# Fitting a minibinder to a stress-response A/B barrel protein

The binder covered a patch of helix and adjoining loops, where acidic side chains and lysines lay beside isoleucines and a proline. This surface belonged to the target, a stress-response A/B barrel domain-containing protein from Verrucomicrobiae, whose sequence here may represent only one domain. The binder was an 86-residue miniprotein that faced it with two helices.

Target: MIHYIAFYTLKDGVTSENIEEMIRMSRSRLLKINEAHNVRSGRTIQEKSEFPFFVSADFESMDKLAIFREDPQNLKFEREVIQPHTKDCKEYLFETEPGKDIKYS

Starting binder: SLEAEFRAFARDERDYYQERIDAAEDSIAKIKAEAEEAGGSASEAERASFERRIRVRQEKIEDKRRQLEERLREKRAEFERLEAAQ

Here is the predicted structure of the unmutated complex.
Amino acid sequence: MIHYIAFYTLKDGVTSENIEEMIRMSRSRLLKINEAHNVRSGRTIQEKSEFPFFVSADFESMDKLAIFREDPQNLKFEREVIQPHTKDCKEYLFETEPGKDIKYS
Amino acid sequence: SLEAEFRAFARDERDYYQERIDAAEDSIAKIKAEAEEAGGSASEAERASFERRIRVRQEKIEDKRRQLEERLREKRAEFERLEAAQ
């Protein structure tokens, strides 16, 4: 399983209302993509954060991630949410073992 | 009517899944064009990569068609249960 996480910086003038819409849109768009599992997004609760907004998901393989990137819903998310509101993105990919990362009990 | 509601649902579902099938078909065409341009200069590993990328998208298309059939079948059964309860 591959854990994908994207951290975003925001453009000047992005409001709290804009961020709430970004969160709603990330969920409404990305949850419709079958290849993406455990889709999450959120805003920072820290006073000073380099990355105020994030999106994460799990993929069965790099091929499934590539298919996710080209999905019409992801392209709409990029056009409607990312391009208008963000300046930069740092993406990270991790290999995970399902069920072993939850706790050490 | 329940029949009219089902037909509207089915139209919307077919459009949703067709959009994804079309996107996958377009990607397959682009990958085939890349493979053709690489031609005889492509290594065995590169050829295998092109084939795998195409196969993954062909599997997506088949899965989307199967998912559509399942969703329509489930929704038809739901409407039949509601109609029988009236």

All structures and outcomes were computed, and none was tested experimentally. Each trial was built on and compared with the best design so far, initially the starting binder, and its replacements were carried forward only if they improved on that design.

## Trial 1

The binder variant with Tyr16 to Phe, Arg20 to Leu and Ser27 to Thr lost predicted affinity. In the first helix, Tyr16 had hydrogen-bonded to the backbone of target Lys32, Arg20 had formed a salt bridge with target Asp71, and Ser27 had hydrogen-bonded to target Glu70. The variant could not be placed reliably, and no single replacement could be blamed.

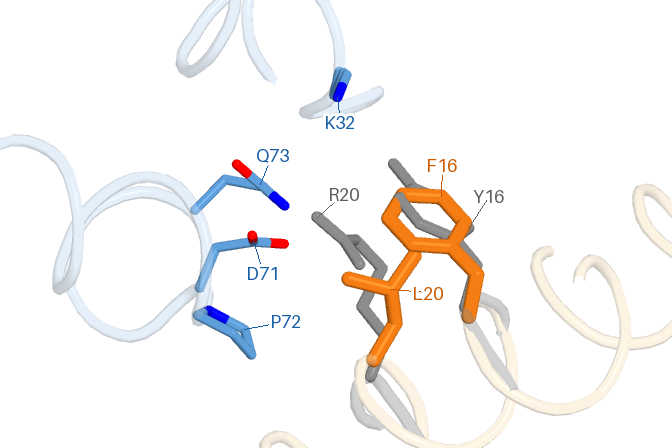
Binder Arg20 to Leu and Tyr16 to Phe are overlaid on the earlier pose, with old side chains gray, new ones orange, and target Lys32, Asp71, Pro72 and Gln73 blue. In every panel, a dashed line is a polar contact in that particular model; only those that persist from model to model count as bonds in the text.

## Trial 2

With Ala23 to Ile, Arg57 to Met and Gln67 to Leu, the binder was predicted to bind more loosely. Ala23 had rested on target Pro72. In the second helix, Arg57 had lain against target Ile67 and paired with target Glu70, while Gln67 grazed target Asn34. Methionine could not preserve that charge pair, but without a dependable pose the cause remained open.

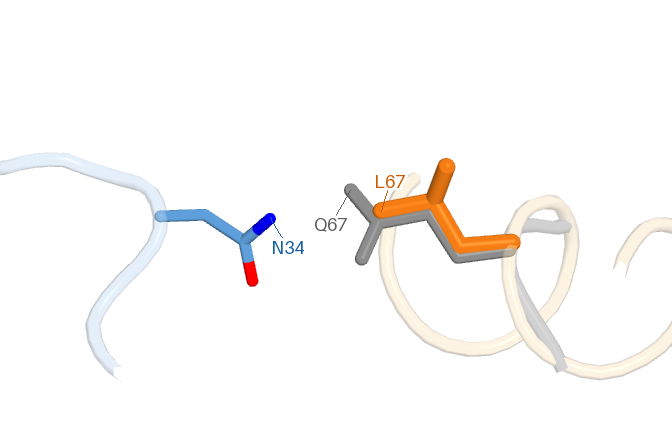
Binder Gln67 to Leu is overlaid on the earlier pose beside target Asn34.

## Trial 3

The Lys60 to Glu variant was expected to bind less tightly than the best design so far. Binder Lys60 had lain against target Ile67 and formed a salt bridge with target Asp71. No trustworthy pose emerged, plausibly because the new acid was repelled by Asp71 and the target's nearby Glu35.

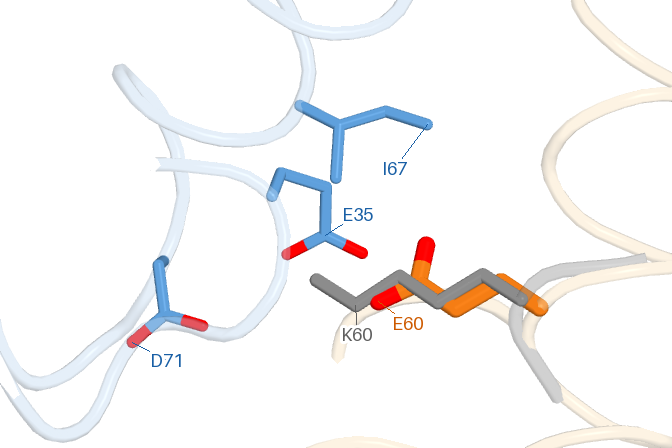
Binder Lys60 to Glu is overlaid on the earlier pose near target Glu35, Ile67 and Asp71.

## Trial 4

Introduced into the binder, Arg57 to Ala lowered the predicted affinity. Alanine had neither the long stem that had covered target Ile67 nor the charge that had paired with target Glu70. Either loss could have mattered, and the variant's position on the target was uncertain.

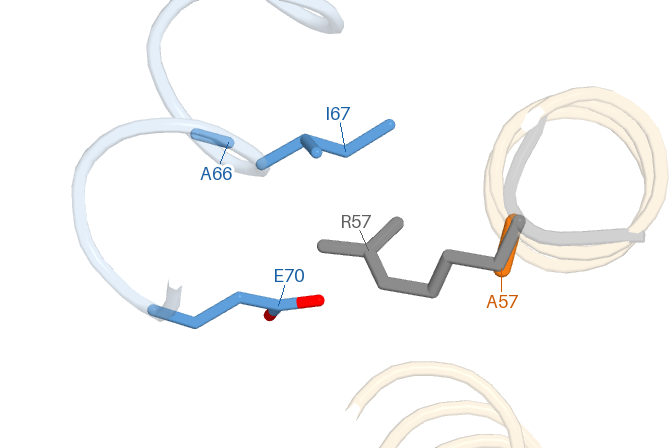
Binder Arg57 to Ala is overlaid on the earlier pose near target Ala66, Ile67 and Glu70.

## Trial 5

The Arg20 to Ala variant gained greatly in predicted affinity and became the best design so far. The binder gave up a salt bridge to target Asp71, and alanine only brushed target Pro72. Meanwhile binder Lys60 added a salt bridge to target Glu35. The arginine may have crowded the interface, costing more than its charge pair returned.

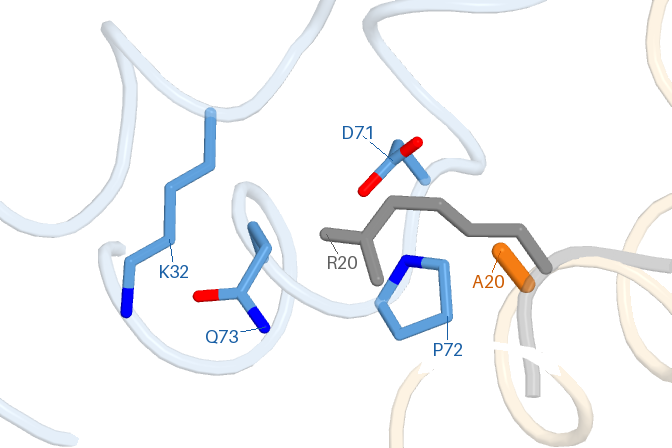
Binder Arg20 to Ala is shown with target Lys32, Asp71, Pro72 and Gln73.

## Trial 6

With Lys30 to Arg, the binder was predicted to bind about as before. Lysine at this first-helix position had made no lasting contact, and arginine only just reached target Glu70. The site seemed too peripheral for this exchange to matter.

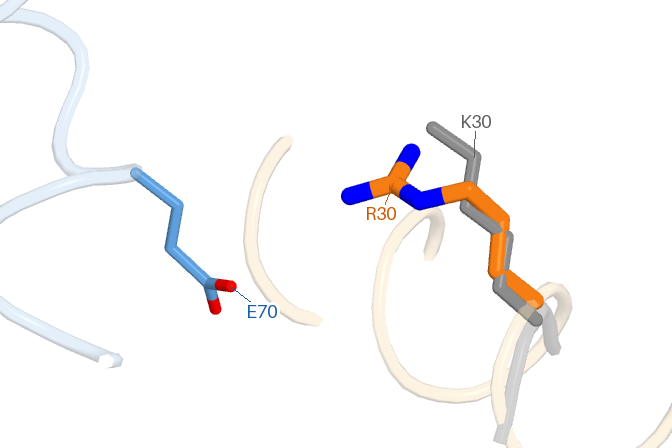
Binder Lys30 to Arg is shown with target Glu70.

## Trial 7

The Lys60 to Val variant was expected to bind about as well as the best design so far. Valine kept the contact with target Ile67 but lost the salt bridges to target Glu35 and Asp71. Binder Lys64 took up pairing with Glu35, perhaps compensating. Position 60 apparently did not need a positive charge, though the variant was not kept.

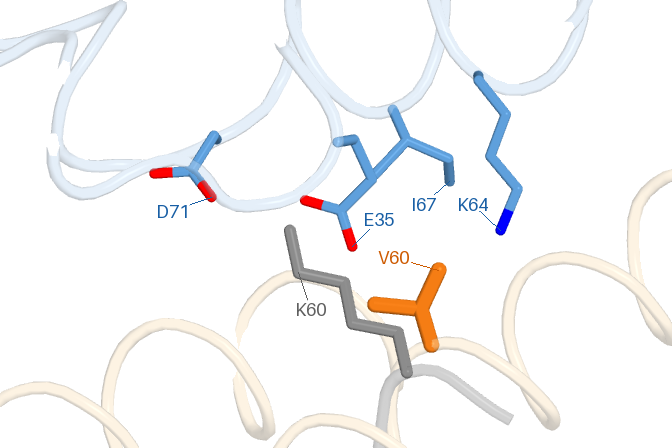
Binder Lys60 to Val is shown with target Glu35, Lys64, Ile67 and Asp71.

## Trial 8

Together, Tyr16 to Lys, Val56 to Ile and Gln67 to Tyr sharply reduced the predicted affinity. Binder Tyr16 had leaned on target Lys32 and Gln73, Val56 on target Asp63 and Ile67, and Gln67 lightly on target Asn34. No reliable pose was found. Putting a lysine beside target Lys32 was one possible cause, and added bulk at the other sites another.

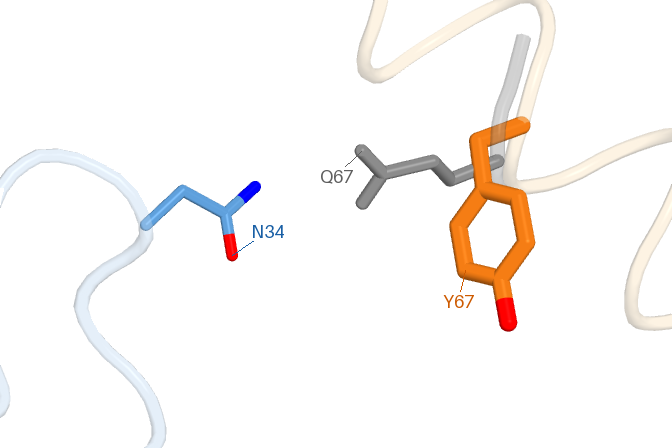
Binder Gln67 to Tyr is overlaid on the earlier pose beside target Asn34.

## Trial 9

The variant with Glu19 to Val, Ser27 to Gln and Lys60 to Tyr lost predicted affinity. Val19 still touched target Pro72 but lacked the salt bridge to target Lys76. Gln27 rested on target Glu70 without serine's hydrogen bond. Tyr60 traded two salt bridges for a hydrogen bond to target Asp71, and binder Asp63 came near the like-charged target Glu35. Poorer charge matching may have accounted for the decline.

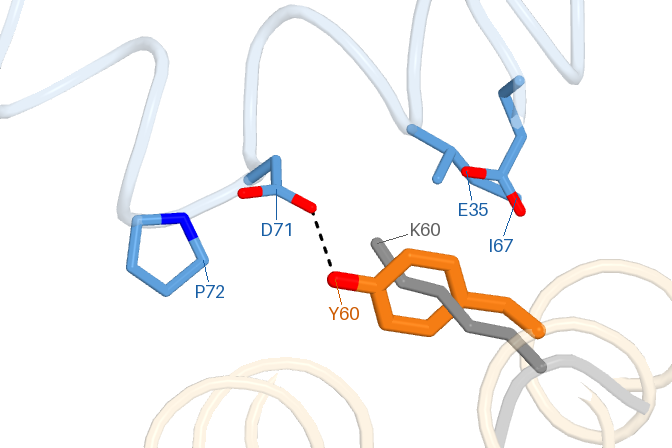
Binder Lys60 to Tyr is shown with target Glu35, Ile67, Asp71 and Pro72.

## Trial 10

With Ser27 to Ala, Val56 to Ala and Lys60 to Asn, the binder was predicted to bind far more tightly, and all three were carried forward. Each made fewer contacts: Ala27 merely grazed target Glu70, Ala56 touched only target Asp63, and Asn60 only target Ile67. Elsewhere, binder Glu13 gained a salt bridge to target Lys32, and binder Tyr16 settled against target Asp71 and hydrogen-bonded to it. The smaller side chains may jointly have let the helices seat better.

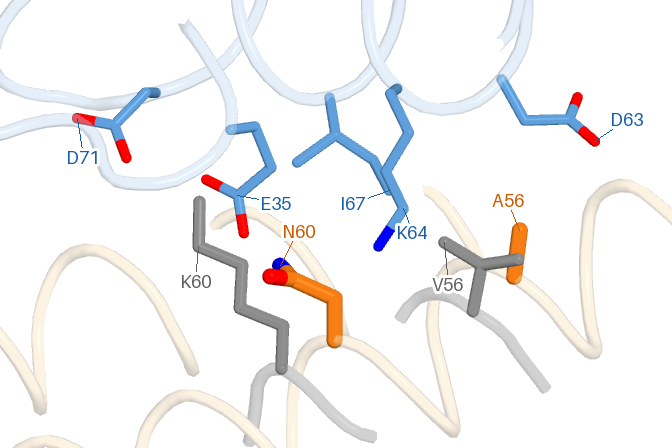
Binder Lys60 to Asn and Val56 to Ala are shown with target Glu35, Asp63, Lys64, Ile67 and Asp71.

## Trial 11

The variant with Tyr16 to Arg, Ala20 to Arg and Asp63 to Ile was expected to bind far less tightly than the best design so far. It removed the binder's ring from among target Lys32, Asp71, Pro72 and Gln73, and restored bulk beside Pro72. These changes probably outweighed any benefit of removing an acid near target Glu35, though no dependable pose was available to show it.

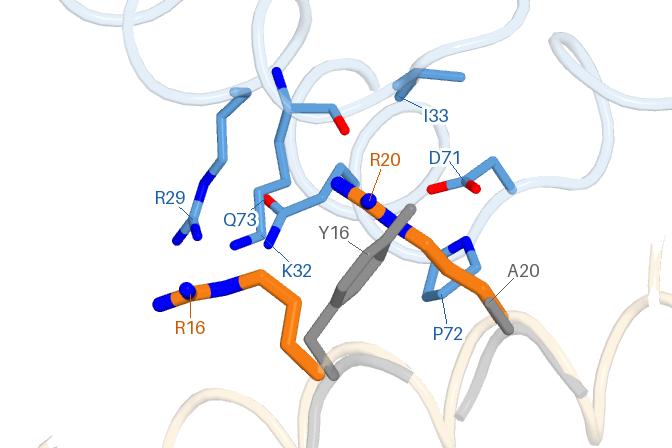
Binder Tyr16 to Arg and Ala20 to Arg are overlaid on the earlier pose near target Lys32, Asp71, Pro72 and Gln73.

## Trial 12

Introduced together, Ala20 to Trp, Arg52 to Asp and Gln67 to Tyr severely compromised the predicted affinity. Binder Ala20 had fitted against target Pro72, Arg52 had paired with target Asp63, and Gln67 had hydrogen-bonded to target Asn34. Crowding by the rings and repulsion between the aspartates were both plausible, but the pose was too uncertain to distinguish them.

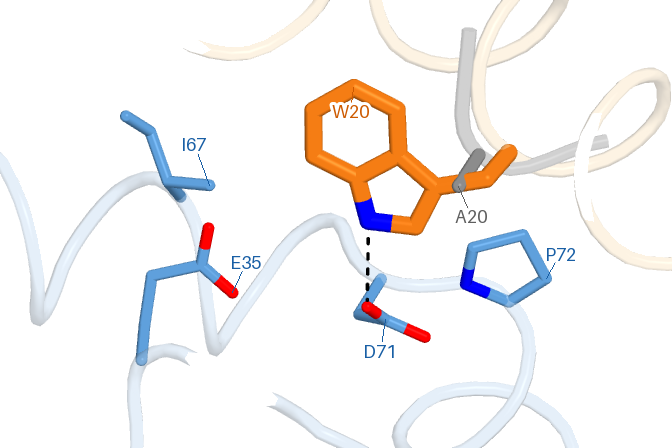
Binder Ala20 to Trp is shown with target Glu35, Ile67, Asp71 and Pro72.

## Trial 13

The Arg57 to Met variant lost much of its predicted affinity. Methionine stayed against target Ile67 and also reached target Ala66, but the salt bridge to target Glu70 was gone. Together with the alanine result, this suggested that nonpolar contact could not substitute for the charge at binder position 57.

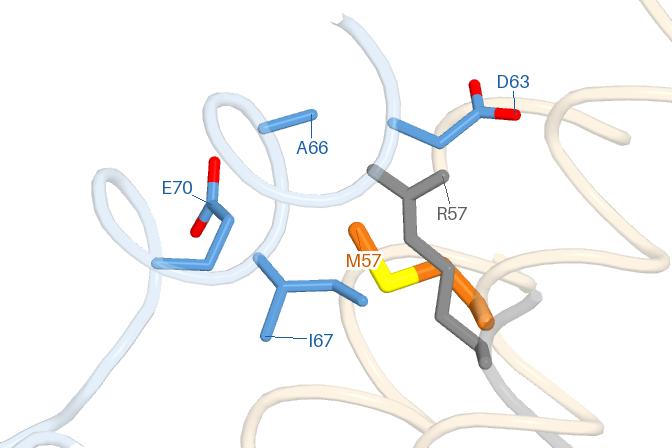
Binder Arg57 to Met is shown with target Asp63, Ala66, Ile67 and Glu70.

## Trial 14

With Asn60 to Met, Glu62 to Val and Glu70 to Gln, the binder was predicted to bind more loosely. Met60 touched target Ile67 as asparagine had, and binder positions 62 and 70 made no lasting contact before or after. However, binder Tyr16 no longer packed against target Asp71 and Pro72, and binder Glu13 lost target Lys32. The longer methionine may have shifted the fit, though it was not tested alone.

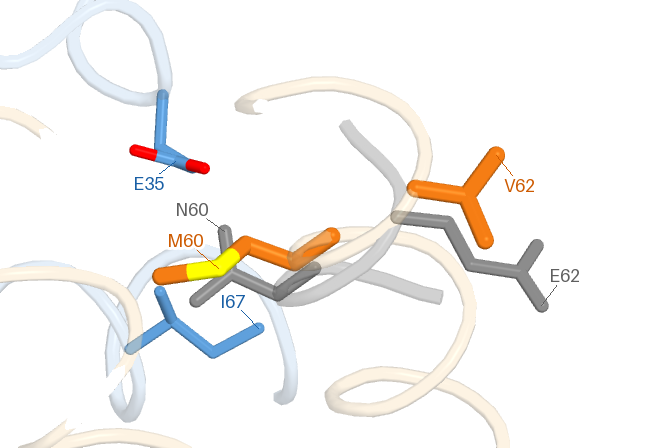
Binder Asn60 to Met and Glu62 to Val are shown with target Glu35 and Ile67.

## Trial 15

The Ala24 to Gly variant was expected to bind about as well as the best design so far. Neither residue at this first-helix position held a contact with the target. Binder Asn60 gained a hydrogen bond to target Glu35, without evident benefit, and alanine stayed.

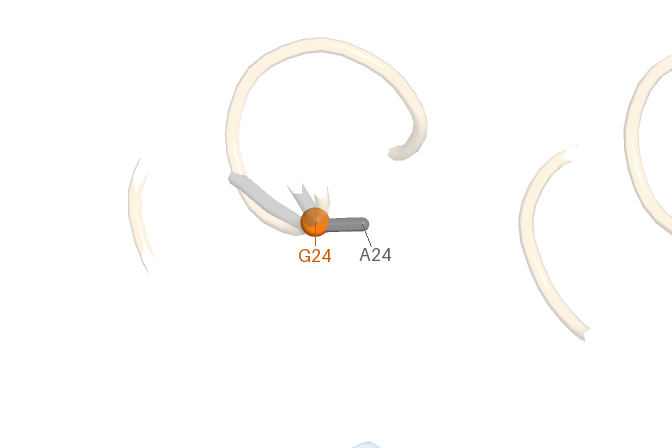
Binder Ala24 to Gly is shown, with no target residue close enough to draw.

## Trial 16

In combination, Glu19 to Leu, Arg52 to Asn and Arg57 to Met greatly lowered the predicted affinity. They removed the binder's salt bridges to target Lys76, Asp63 and Glu70, respectively, although Leu19 and Met57 kept nonpolar contacts. Binder Glu13 also lost target Lys32. Since Arg57 to Met alone had caused a large drop, the cost of the other two was unclear.

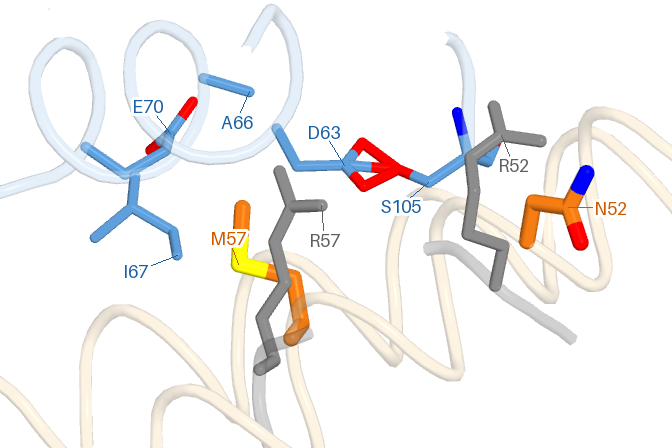
Binder Arg57 to Met and Arg52 to Asn are shown with target Asp63, Ala66, Ile67 and Glu70.

## Trial 17

The variant with Arg53 to Lys, Asp63 to Glu and Gln67 to Leu gained predicted affinity and became the best design so far. Lys53 skimmed target Asp63, as arginine had. Binder Glu63 brushed target Asn34 and no longer sat close to target Glu35, perhaps easing repulsion. Leu67 lay against target Asn34 without glutamine's hydrogen bond, while binder Lys64 formed one to that residue. The gain belonged to the set as a whole.

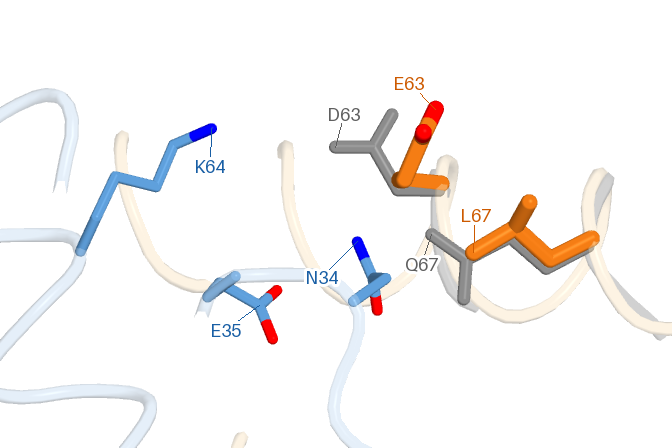
Binder Gln67 to Leu and Asp63 to Glu are shown with target Asn34, Glu35 and Lys64.

## Trial 18

With Tyr16 to Pro, the binder was predicted to bind far more loosely. Proline touched only target Lys32, giving up tyrosine's contacts with target Asp71, Pro72 and Gln73. Binder Glu13 and Ala20 also lost their partners. Besides removing the ring and its hydroxyl, proline may have distorted the first helix, since it lacks a backbone amide hydrogen.

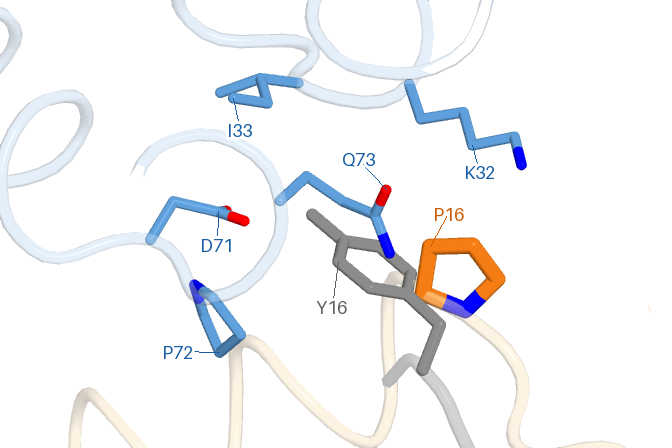
Binder Tyr16 to Pro is shown with target Lys32, Ile33, Asp71, Pro72 and Gln73.

## Trial 19

The variant with Ala20 to Lys, Ala23 to Tyr and Leu67 to Phe was expected to bind less tightly than the best design so far. Lys20 formed a salt bridge with target Asp71, Tyr23 lay against target Pro72 and Leu75, and Phe67 stayed on target Asn34. Yet binder Tyr16 lost its hydrogen bond to Asp71, and binder Glu13 its pairing with target Lys32. The larger side chains seemed to gain contacts at their neighbors' expense.

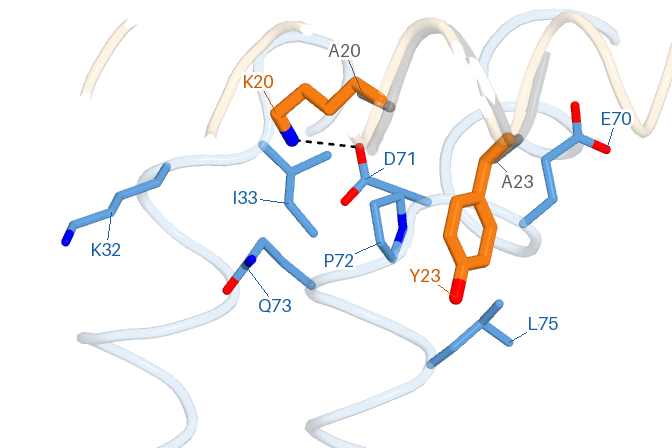
Binder Ala20 to Lys and Ala23 to Tyr are shown with target Lys32, Asp71, Pro72 and Leu75.

## The final design

The best design overall came from trial 17, with a confidently modelled interface and far better predicted binding than the starting binder. It carried Arg20 to Ala, Ser27 to Ala, Arg53 to Lys, Val56 to Ala, Lys60 to Asn, Asp63 to Glu and Gln67 to Leu.

Final binder: SLEAEFRAFARDERDYYQEAIDAAEDAIAKIKAEAEEAGGSASEAERASFERKIRARQENIEEKRRLLEERLREKRAEFERLEAAQ

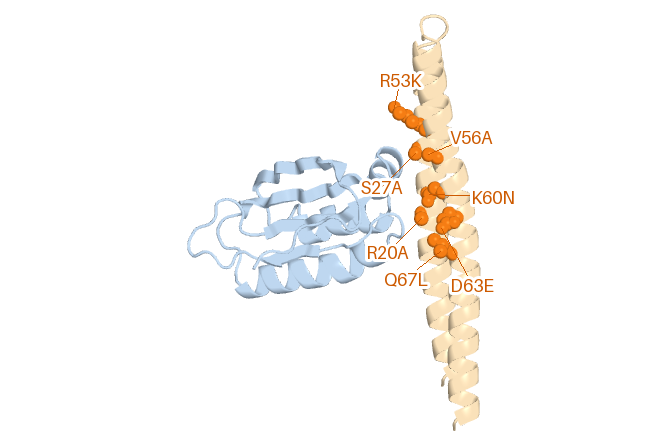
The final complex is shown with the target pale blue, the binder pale orange and the side chains that differ from the start as orange spheres.

## What this target wants from a binder

The predictions favored two anchors on the binder: Tyr16, set among target Lys32, Asp71, Pro72 and Gln73, and Arg57, lying across target Ile67 and paired with target Glu70. Supporting salt bridges joined binder Glu13, Glu19, Arg52 and Lys64 to target Lys32, Lys76, Asp63 and Glu35, respectively, though none was tested in isolation.

Between these contacts, the predictions favored compact side chains. The clearest case was alanine at binder position 20, against target Pro72. Alanines at 27 and 56 and a neutral asparagine at 60 helped as a group, as did Lys53 and Glu63 with a leucine at 67 against target Asn34.

The predictions argued against losing the tyrosine at binder position 16 or the positive charge at 57, placing an acid at 60, or adding bulk at 20, even when it brought a salt bridge.